Reading a nanobody interface one swap at a time

The target is a WGR domain-containing protein from Eubacteriales, and the sequence shown may be one domain of it: MEKRILISKILLFRDKIERWRICINYISNADFVLGYGFDKDKKMWKVYENNERGLKYEEYFKSEEEALEKLYKKVKFCYRTIK
The starting binder is a nanobody, a single antibody domain of 119 residues: QVKLQESGGGLVQPGESLTLSCAVSVRISSLMAIGWYRQAPGKQREMVASIVDGDLPVYLDSVKGRFTVSRDNTKNTVKLQMNSLKPEDTAIYYCNADLNENNRAGLYWGQGTQVTVSS

In silico complex, binder last:
């Protein structure tokens, strides 16, 4: 799935996941973030989740598209589990 | 503080065009995303068009080819050109900014501007 389409699908949830922020192509240290960005040290695309205590989850992908697909799944899951 | 002010809404007939404008109080080039959402009566708010990660425009499928989002970094404004308007485009249109900066990170909204396409 193309980058533009994936970002469009992710942004459909942007204002519906309350305290969570979505970070597109940016590595944030803030709490309550679902994001992806390029990790220059590993030369791979990182998908991550920060909760109230910081980094909870990280996974690395060779392509930006794979990272965006994973982020989309995580954003959908977040939406389904909050009220 | 981040402030967003929309203008350009109004009442038009099907097939006509409108241009929405949004004045932004922070540098647009520093935003993760800047764009337009809309909310019709009885419906959830939806993303219509956004410029993401600097220069990537993304659109709702139903407006592709009819709407164009653009920004002017010099005037610090974002515009939505809406062509071939249909009654289903009737909604309040909101300017929206999304900041990644740690001290001002978050989602910011304008007050909205009404667009009405007569049926």
């Amino acid at each position: 799935m193309e980058k533009r389409i994936l970002i469009s699908k992710i942004l459909l949830f942007r204002d519906k996941i309350e305290r969570w922020r979505i970070c597109i192509n940016y590595i944030s240290n803030a709490d309550f973030v679902l994001g992806y960005g390029f990790d220059k040290d590993k030369k791979m695309w990182k998908v991550y989740e920060n909760n109230e205590r910081g980094l909870k989850y990280e996974e690395y992908f060779k392509s930006e598209e794979e990272a965006l697909e994973k982020l989309y799944k995580k954003v959908k899951f977040c939406y389904r589990t909050i009220k | 503080q981040v402030k967003l002010q929309e203008s350009g809404g109004g009442l038009v007939q099907p097939g006509e065009s409108l241009t929405l404008s949004c004045a932004v109080s922070v540098r647009i080039s520093s935003l993760m995303a800047i764009g337009w959402y809309r909310q019709a009566p009885g419906k959830q708010r939806e993303m219509v068009a956004s410029i993401v990660d600097g220069d990537l425009p993304v659109y709702l499928d139903s407006v592709k080819g009819r709407f164009t989002v653009s920004r002017d970094n010099t005037k610090n404004t974002v515009k939505l050109q809406m062509n071939s308007l249909k009654p289903e485009d009737t909604a309040i249109y909101y300017c929206n900014a999304d900041l990644n900066e740690n001290n001002r990170a978050g989602l910011y909204w304008g007050q909205g501007t009404q667009v009405t396409v007569s049926s």

Binder residues are numbered straight along the chain shown, not by an antibody numbering scheme. Both the complexes and the rankings discussed here are computed from models; nothing has been measured, so whether any of these designs really binds is unknown.

The site on the target combines a helical face, a pair of strand segments and the loops beside them. The helical face offers K3, R4, I7, S8, L11 and R14, with E64 nearby on another helical stretch. The strands contribute R21, I22, C23 and V33, and the loops contribute D15, K16, I24, N25, Y26, S28, N29, A30 and D31. Two features stand out. Basic residues are plentiful (K3, R4, R14, K16, R21), while acids are few (D15, D31, E64). Between the charges lie greasy patches, notably I7, L11 and I24.

In the starting model, the binder meets this surface with all three of its variable loops and part of its framework. M32 in CDR1 rests on the target's I24. In CDR2, V52 covers I7 and I24, D53 hydrogen-bonds to N25, L56 sits against K3, and V58 lies over R4 and I7. In CDR3, D98 forms a salt bridge with R14, N100 touches Y26 and hydrogen-bonds to it through its own backbone, A105 lies near R21, and L107 contacts R14 and D15. From the framework, R45 pairs with D15. Each step below makes one or two swaps in the best design so far, called the incumbent, and a swap is kept only if the new design ranks better.

The first step is D98S, in CDR3. It ranks worse, and the starting design remains the incumbent. D98 had been in contact with the target's R14, pairing its negative charge with the arginine's positive one. For S98 the model gives no placement that can be trusted. A likely reason for the drop is that serine is neutral and cannot replace that salt bridge.

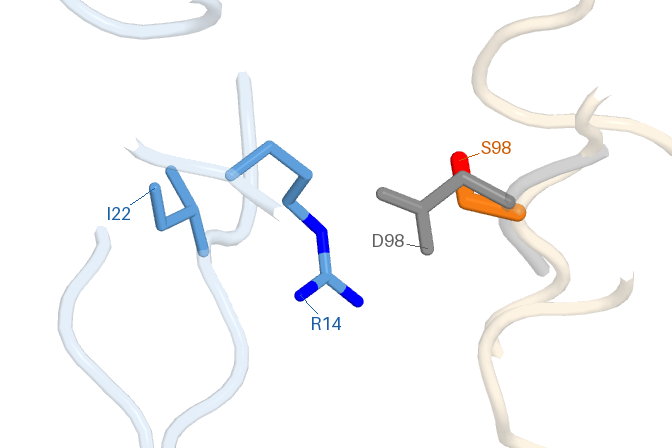
D98S laid onto the earlier design's pose, with the old side chain in gray, the new one in orange and the target's R14 and I22 in blue. Throughout, dashed lines are the polar contacts of just the one model drawn; the text goes by what most predictions agree on, which may be fewer bonds.

Next comes N100D, also in CDR3. This design ranks better and becomes the incumbent. N100 had touched the target's Y26 and bonded to it through its backbone. D100 still touches Y26, and adds a hydrogen bond to S28 and a salt bridge with R21. The gain probably owes something to placing a negative charge in such a basic neighborhood. The rest of the interface shifts as well: the binder's M32 moves from I24 to Y26, its M47 reaches L11, and D98 gives up its salt bridge with R14.

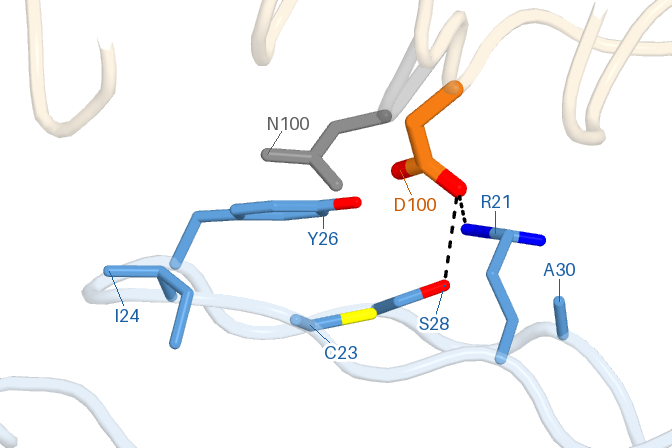
N100D, shown with the target's R21, C23, I24, Y26, S28 and A30.

The third step is A105V, farther along CDR3. By the score it is far superior, and it is carried forward. A105 had made only marginal contact with the target's R21, whereas V105 lies firmly against that residue and hydrogen-bonds to it through its backbone. The larger greasy side chain may simply cover more of the surface. Its neighbors rearrange too: D98 leaves R21 and returns to its salt bridge with R14, while D100 trades its salt bridge with R21 for a hydrogen bond to Y26.

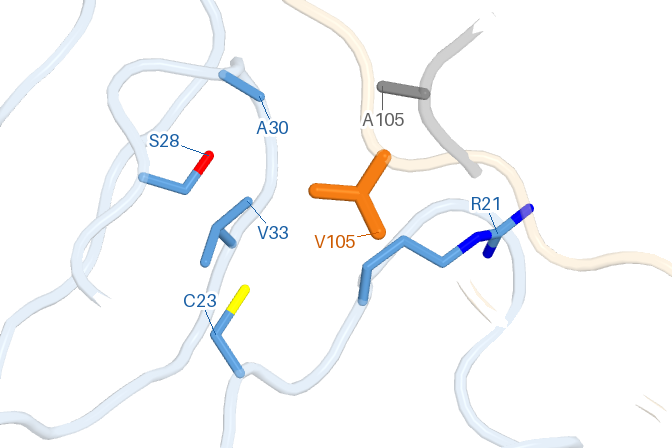
A105V, shown with the target's R21, C23, S28, A30 and V33.

Two swaps arrive together in the following step: S50L in CDR2 and N103K in CDR3. The pair ranks better and replaces the incumbent. S50 had scarcely met the target's L11, while L50 lies against both L11 and R14. N103 had only grazed A30 and D31, while K103 forms a salt bridge with D31 and a hydrogen bond between the two backbones. Either change could plausibly help, one by burying grease and the other by pairing charges, but this step alone cannot divide the credit.

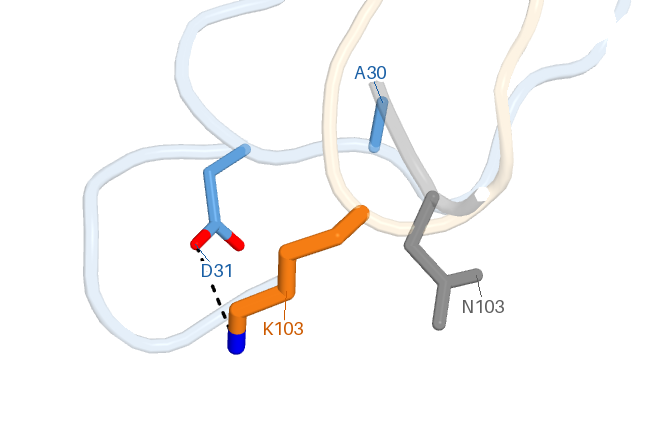
N103K, shown with the target's A30 and D31.

L107D now puts an acid near the end of CDR3. It ranks far worse, so the incumbent stays. L107 had been resting on the target's R21. An acid beside an arginine might sound attractive, yet the model finds no dependable position for D107. One possible reading is that this spot depends on a greasy side chain, though the contacts do not settle the matter.

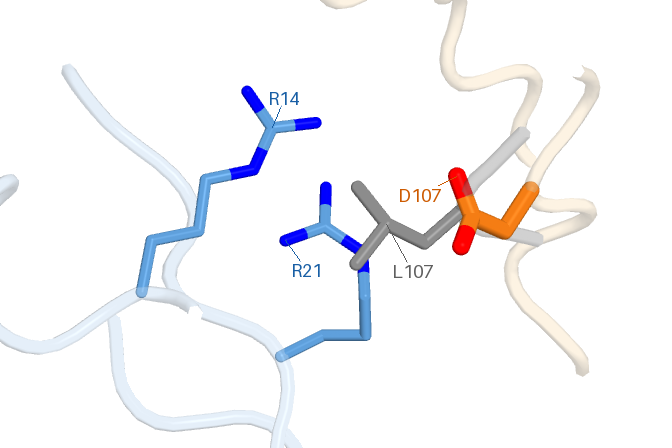
L107D, shown with the target's R14 and R21.

With R104K, one basic residue replaces another in CDR3. The ranking is essentially unchanged, and the incumbent is kept. R104 sits close to the target's R21, a neighbor of the same charge, while K104 has only a faint contact with A30. Since neither side chain makes a favorable contact of any substance, the near-tie is unsurprising.

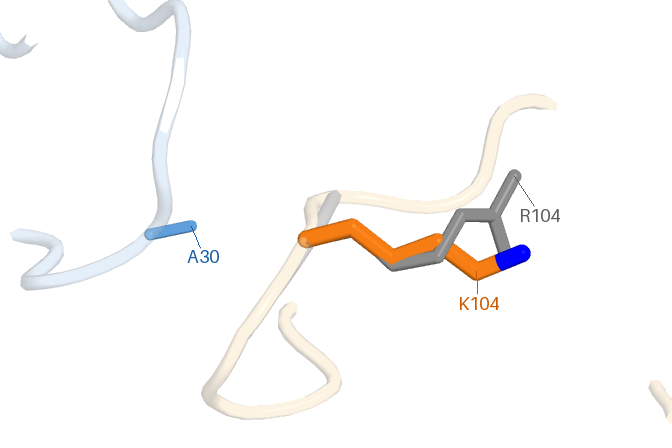
R104K, shown with the target's A30.

V105Y tests a much larger side chain at position 105. It is inferior by the score, and V105 is retained. The valine's contact with the target's R21 and its backbone hydrogen bond both disappear, and Y105 rests on A30 instead. D98 and D100 swing over to salt bridges with R21, and D98 loses the one it had with R14. The tyrosine may be too bulky to sit where the valine did.

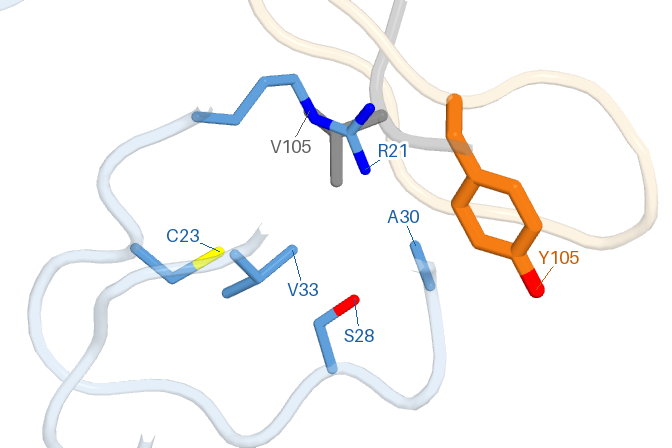
V105Y, shown with the target's R21, C23, S28, A30 and V33.

The next step joins K103N and V105A, returning both CDR3 positions to their starting residues. The double swap ranks worse and is set aside. N103 has no lasting contact with the target, so the salt bridge with D31 is gone, and A105 only brushes R21 and A30. As with the tyrosine, D98 moves from R14 to R21. The smaller alanine probably covers less of the target, but with two swaps made at once the loss cannot yet be assigned.

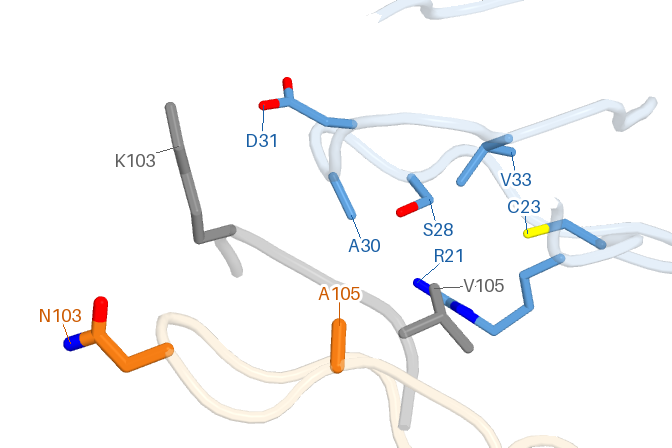
V105A and K103N, shown with the target's R21, C23, S28, A30, D31 and V33.

L50Y returns to CDR2. This one falls far below the incumbent, which stands. L50 had lain against the target's L11 and R14. Y50 keeps R14, even adding a hydrogen bond to it, but loses L11. The binder's V58 also lets go of L11, and R45 loses its backbone hydrogen bond to K16. The likeliest reason is that the more polar tyrosine gives up greasy contact that one new hydrogen bond does not repay.

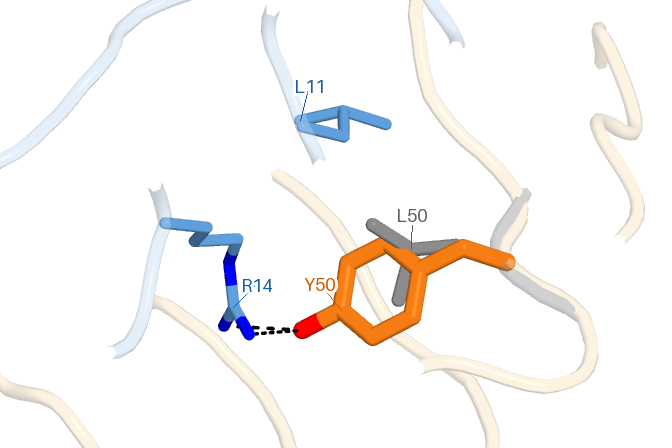
L50Y, shown with the target's L11 and R14.

N96D, at the start of the CDR3 contacts, turns a hydrogen bond with the target's R14 into a salt bridge. It nevertheless ranks worse, and N96 stays. The cost appears elsewhere: R45 loses both its salt bridge with D15 and its backbone hydrogen bond to K16, and V105 loses its backbone hydrogen bond to R21. Those losses may outweigh the local gain, a reminder that a better contact at one position need not make a better interface.

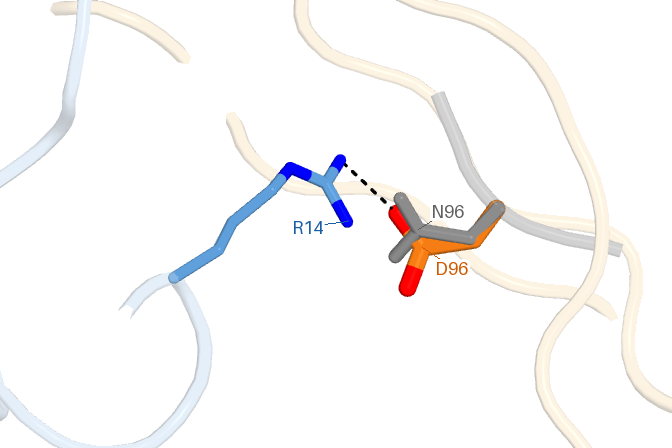
N96D, shown with the target's R14.

M32F exchanges one greasy side chain for another in CDR1. It ranks far worse, and the incumbent is unchanged. M32 had been nestled against the target's C23 and Y26, but the model cannot place F32 with any assurance. The contacts do not say why; perhaps the rigid aromatic ring fits less well than the flexible methionine.

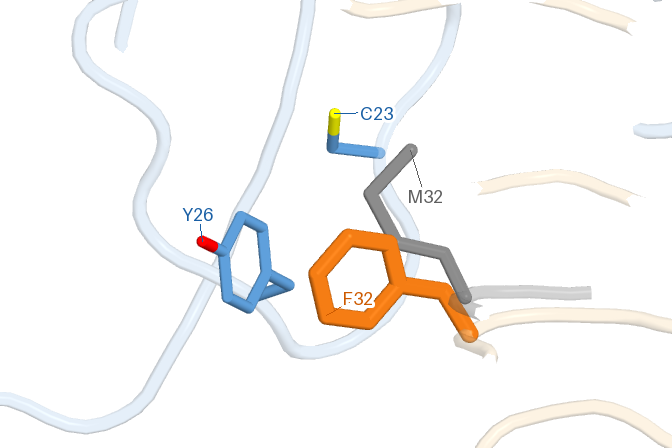
M32F, shown with the target's C23 and Y26.

D100A strips the charge from position 100. The result is far inferior by the score, and D100 is kept. The aspartate had hydrogen-bonded to the target's Y26 and S28 while touching Y26; the alanine retains only the touch. D53 also loses its salt bridge with K3, and D98 exchanges R14 for R21. Alanine has no polar group in its side chain, so losing those hydrogen bonds is a reasonable explanation.

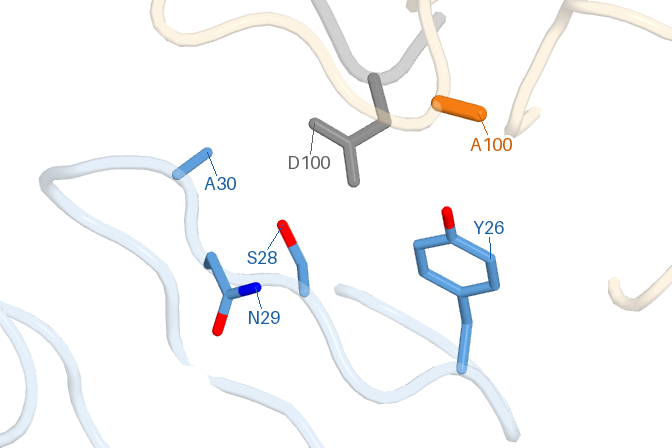
D100A, shown with the target's Y26, S28, N29 and A30.

D100N is a subtler test at the same position, keeping the side chain's size and polarity but removing its charge. It too ranks far worse and is dropped. N100 still touches the target's Y26 but loses the hydrogen bonds to Y26 and S28, and M47 and V58 both come away from L11. Asparagine can form hydrogen bonds in principle, so the negative charge itself seems to matter here.

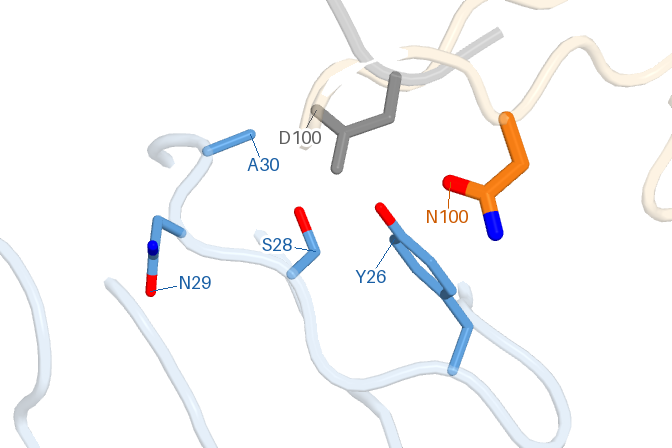
D100N, shown with the target's Y26, S28, N29 and A30.

K103N now appears by itself. It ranks about level with the incumbent, which is retained. The salt bridge and the backbone hydrogen bond to the target's D31 vanish, leaving N103 with a light contact to A30 and D31, yet the score hardly responds. This sheds light on the earlier pairs. In the incumbent, K103 contributes little to the predicted ranking, so S50L probably accounts for most of the gain made alongside N103K, and V105A for most of the loss seen alongside K103N.

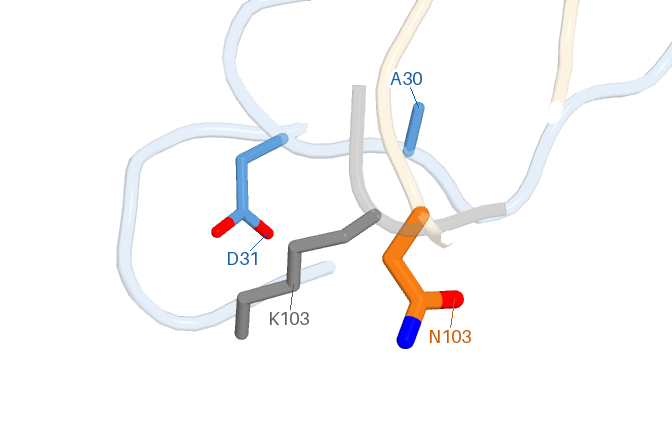
K103N, shown with the target's A30 and D31.

L50R places a positive charge at position 50. It ranks far worse, and L50 remains. R50 still touches the target's R14, but now as a like charge, and contact with L11 is lost. V58 also leaves L11, and W109 leaves D15. Repulsion between the two arginines is a natural suspect.

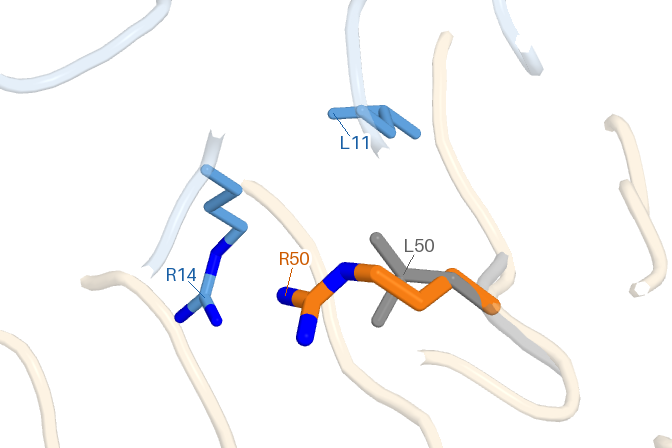
L50R, shown with the target's L11 and R14.

L56R brings a positive charge to another part of CDR2. By the score it is far inferior, so the incumbent holds. L56 makes only slight contact with the target's K3, R4 and I7, and R56 has no position the model is sure of. With K3 and R4 so near, an added positive charge is probably unwelcome.

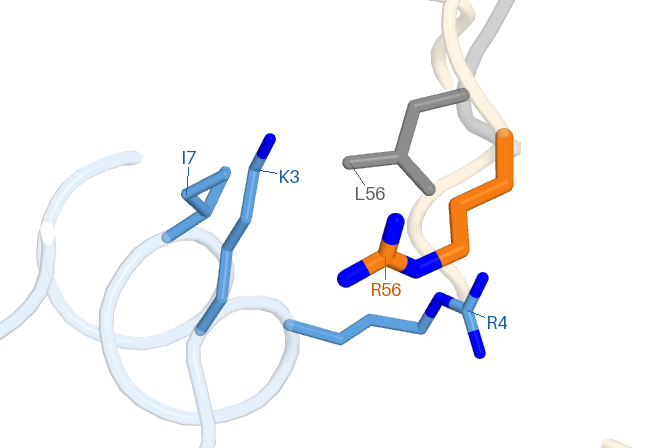
L56R laid onto the earlier design's pose, shown with the target's K3, R4 and I7.

The last step combines L50Q in CDR2 with D98Y in CDR3. The pair ranks far worse and is not adopted. L50 had covered the target's L11 and R14, and D98 had held R14 in a salt bridge; neither replacement settles into a reliable position. Both the greasy contact and the charge pairing are put at risk, and nothing here separates the two effects.

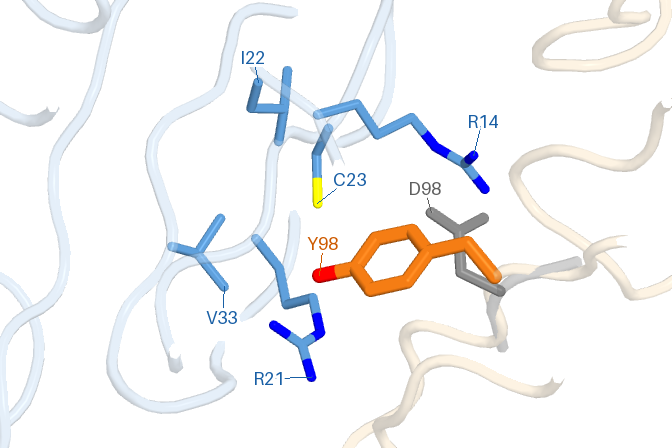
D98Y laid onto the earlier design's pose, shown with the target's R14, R21, I22, C23 and V33.

The best design overall is therefore the one reached with S50L and N103K, which also carries N100D and A105V. It ranks far better than the starting design, and its predicted interface is a confident one: QVKLQESGGGLVQPGESLTLSCAVSVRISSLMAIGWYRQAPGKQREMVALIVDGDLPVYLDSVKGRFTVSRDNTKNTVKLQMNSLKPEDTAIYYCNADLDENKRVGLYWGQGTQVTVSS

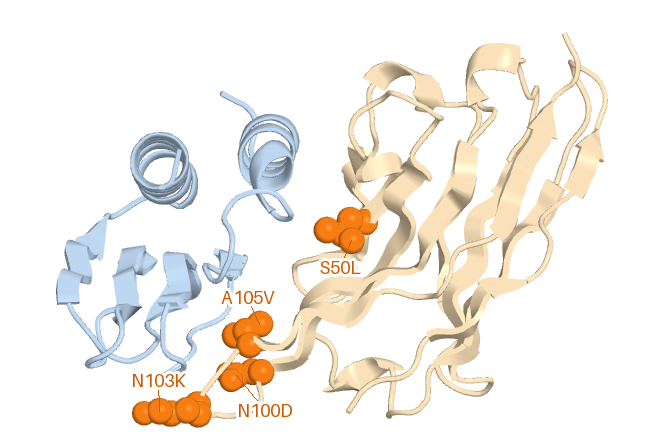
The whole final complex, with the target in pale blue, the binder in pale orange and the side chains that differ from the start as orange spheres.

What does this target want from a binder? The predictions favor an acid at position 100, facing Y26 and S28: asparagine ranks lower there both before and after the other changes, and alanine does no better. At position 105 they favor a mid-sized greasy side chain against R21. Valine clearly beats alanine in the direct swap, and tyrosine ranks below it. Position 50 calls for a greasy side chain over L11 and R14; tyrosine and arginine both fall far behind leucine, and glutamine does so too, though only in company with D98Y.

Position 98 suits an acid that can pair with R14, as the loss with serine suggests; tyrosine's part in its own step stays uncertain. That does not mean every residue near R14 should be acidic, because asparagine outranks aspartate at position 96. Leucine at 107 and methionine at 32 are best left alone, since the single replacement tried at each ranks far worse. Positions 103 and 104 are more forgiving: lysine and asparagine rank about equally at 103, as do arginine and lysine at 104.

The main thing to avoid is extra positive charge facing the basic helix, as the arginines at 50 and 56 illustrate. The second is giving up greasy cover over L11 for a polar contact. The third is judging a swap by its own new contact alone, since N96D gains a salt bridge and still ranks worse.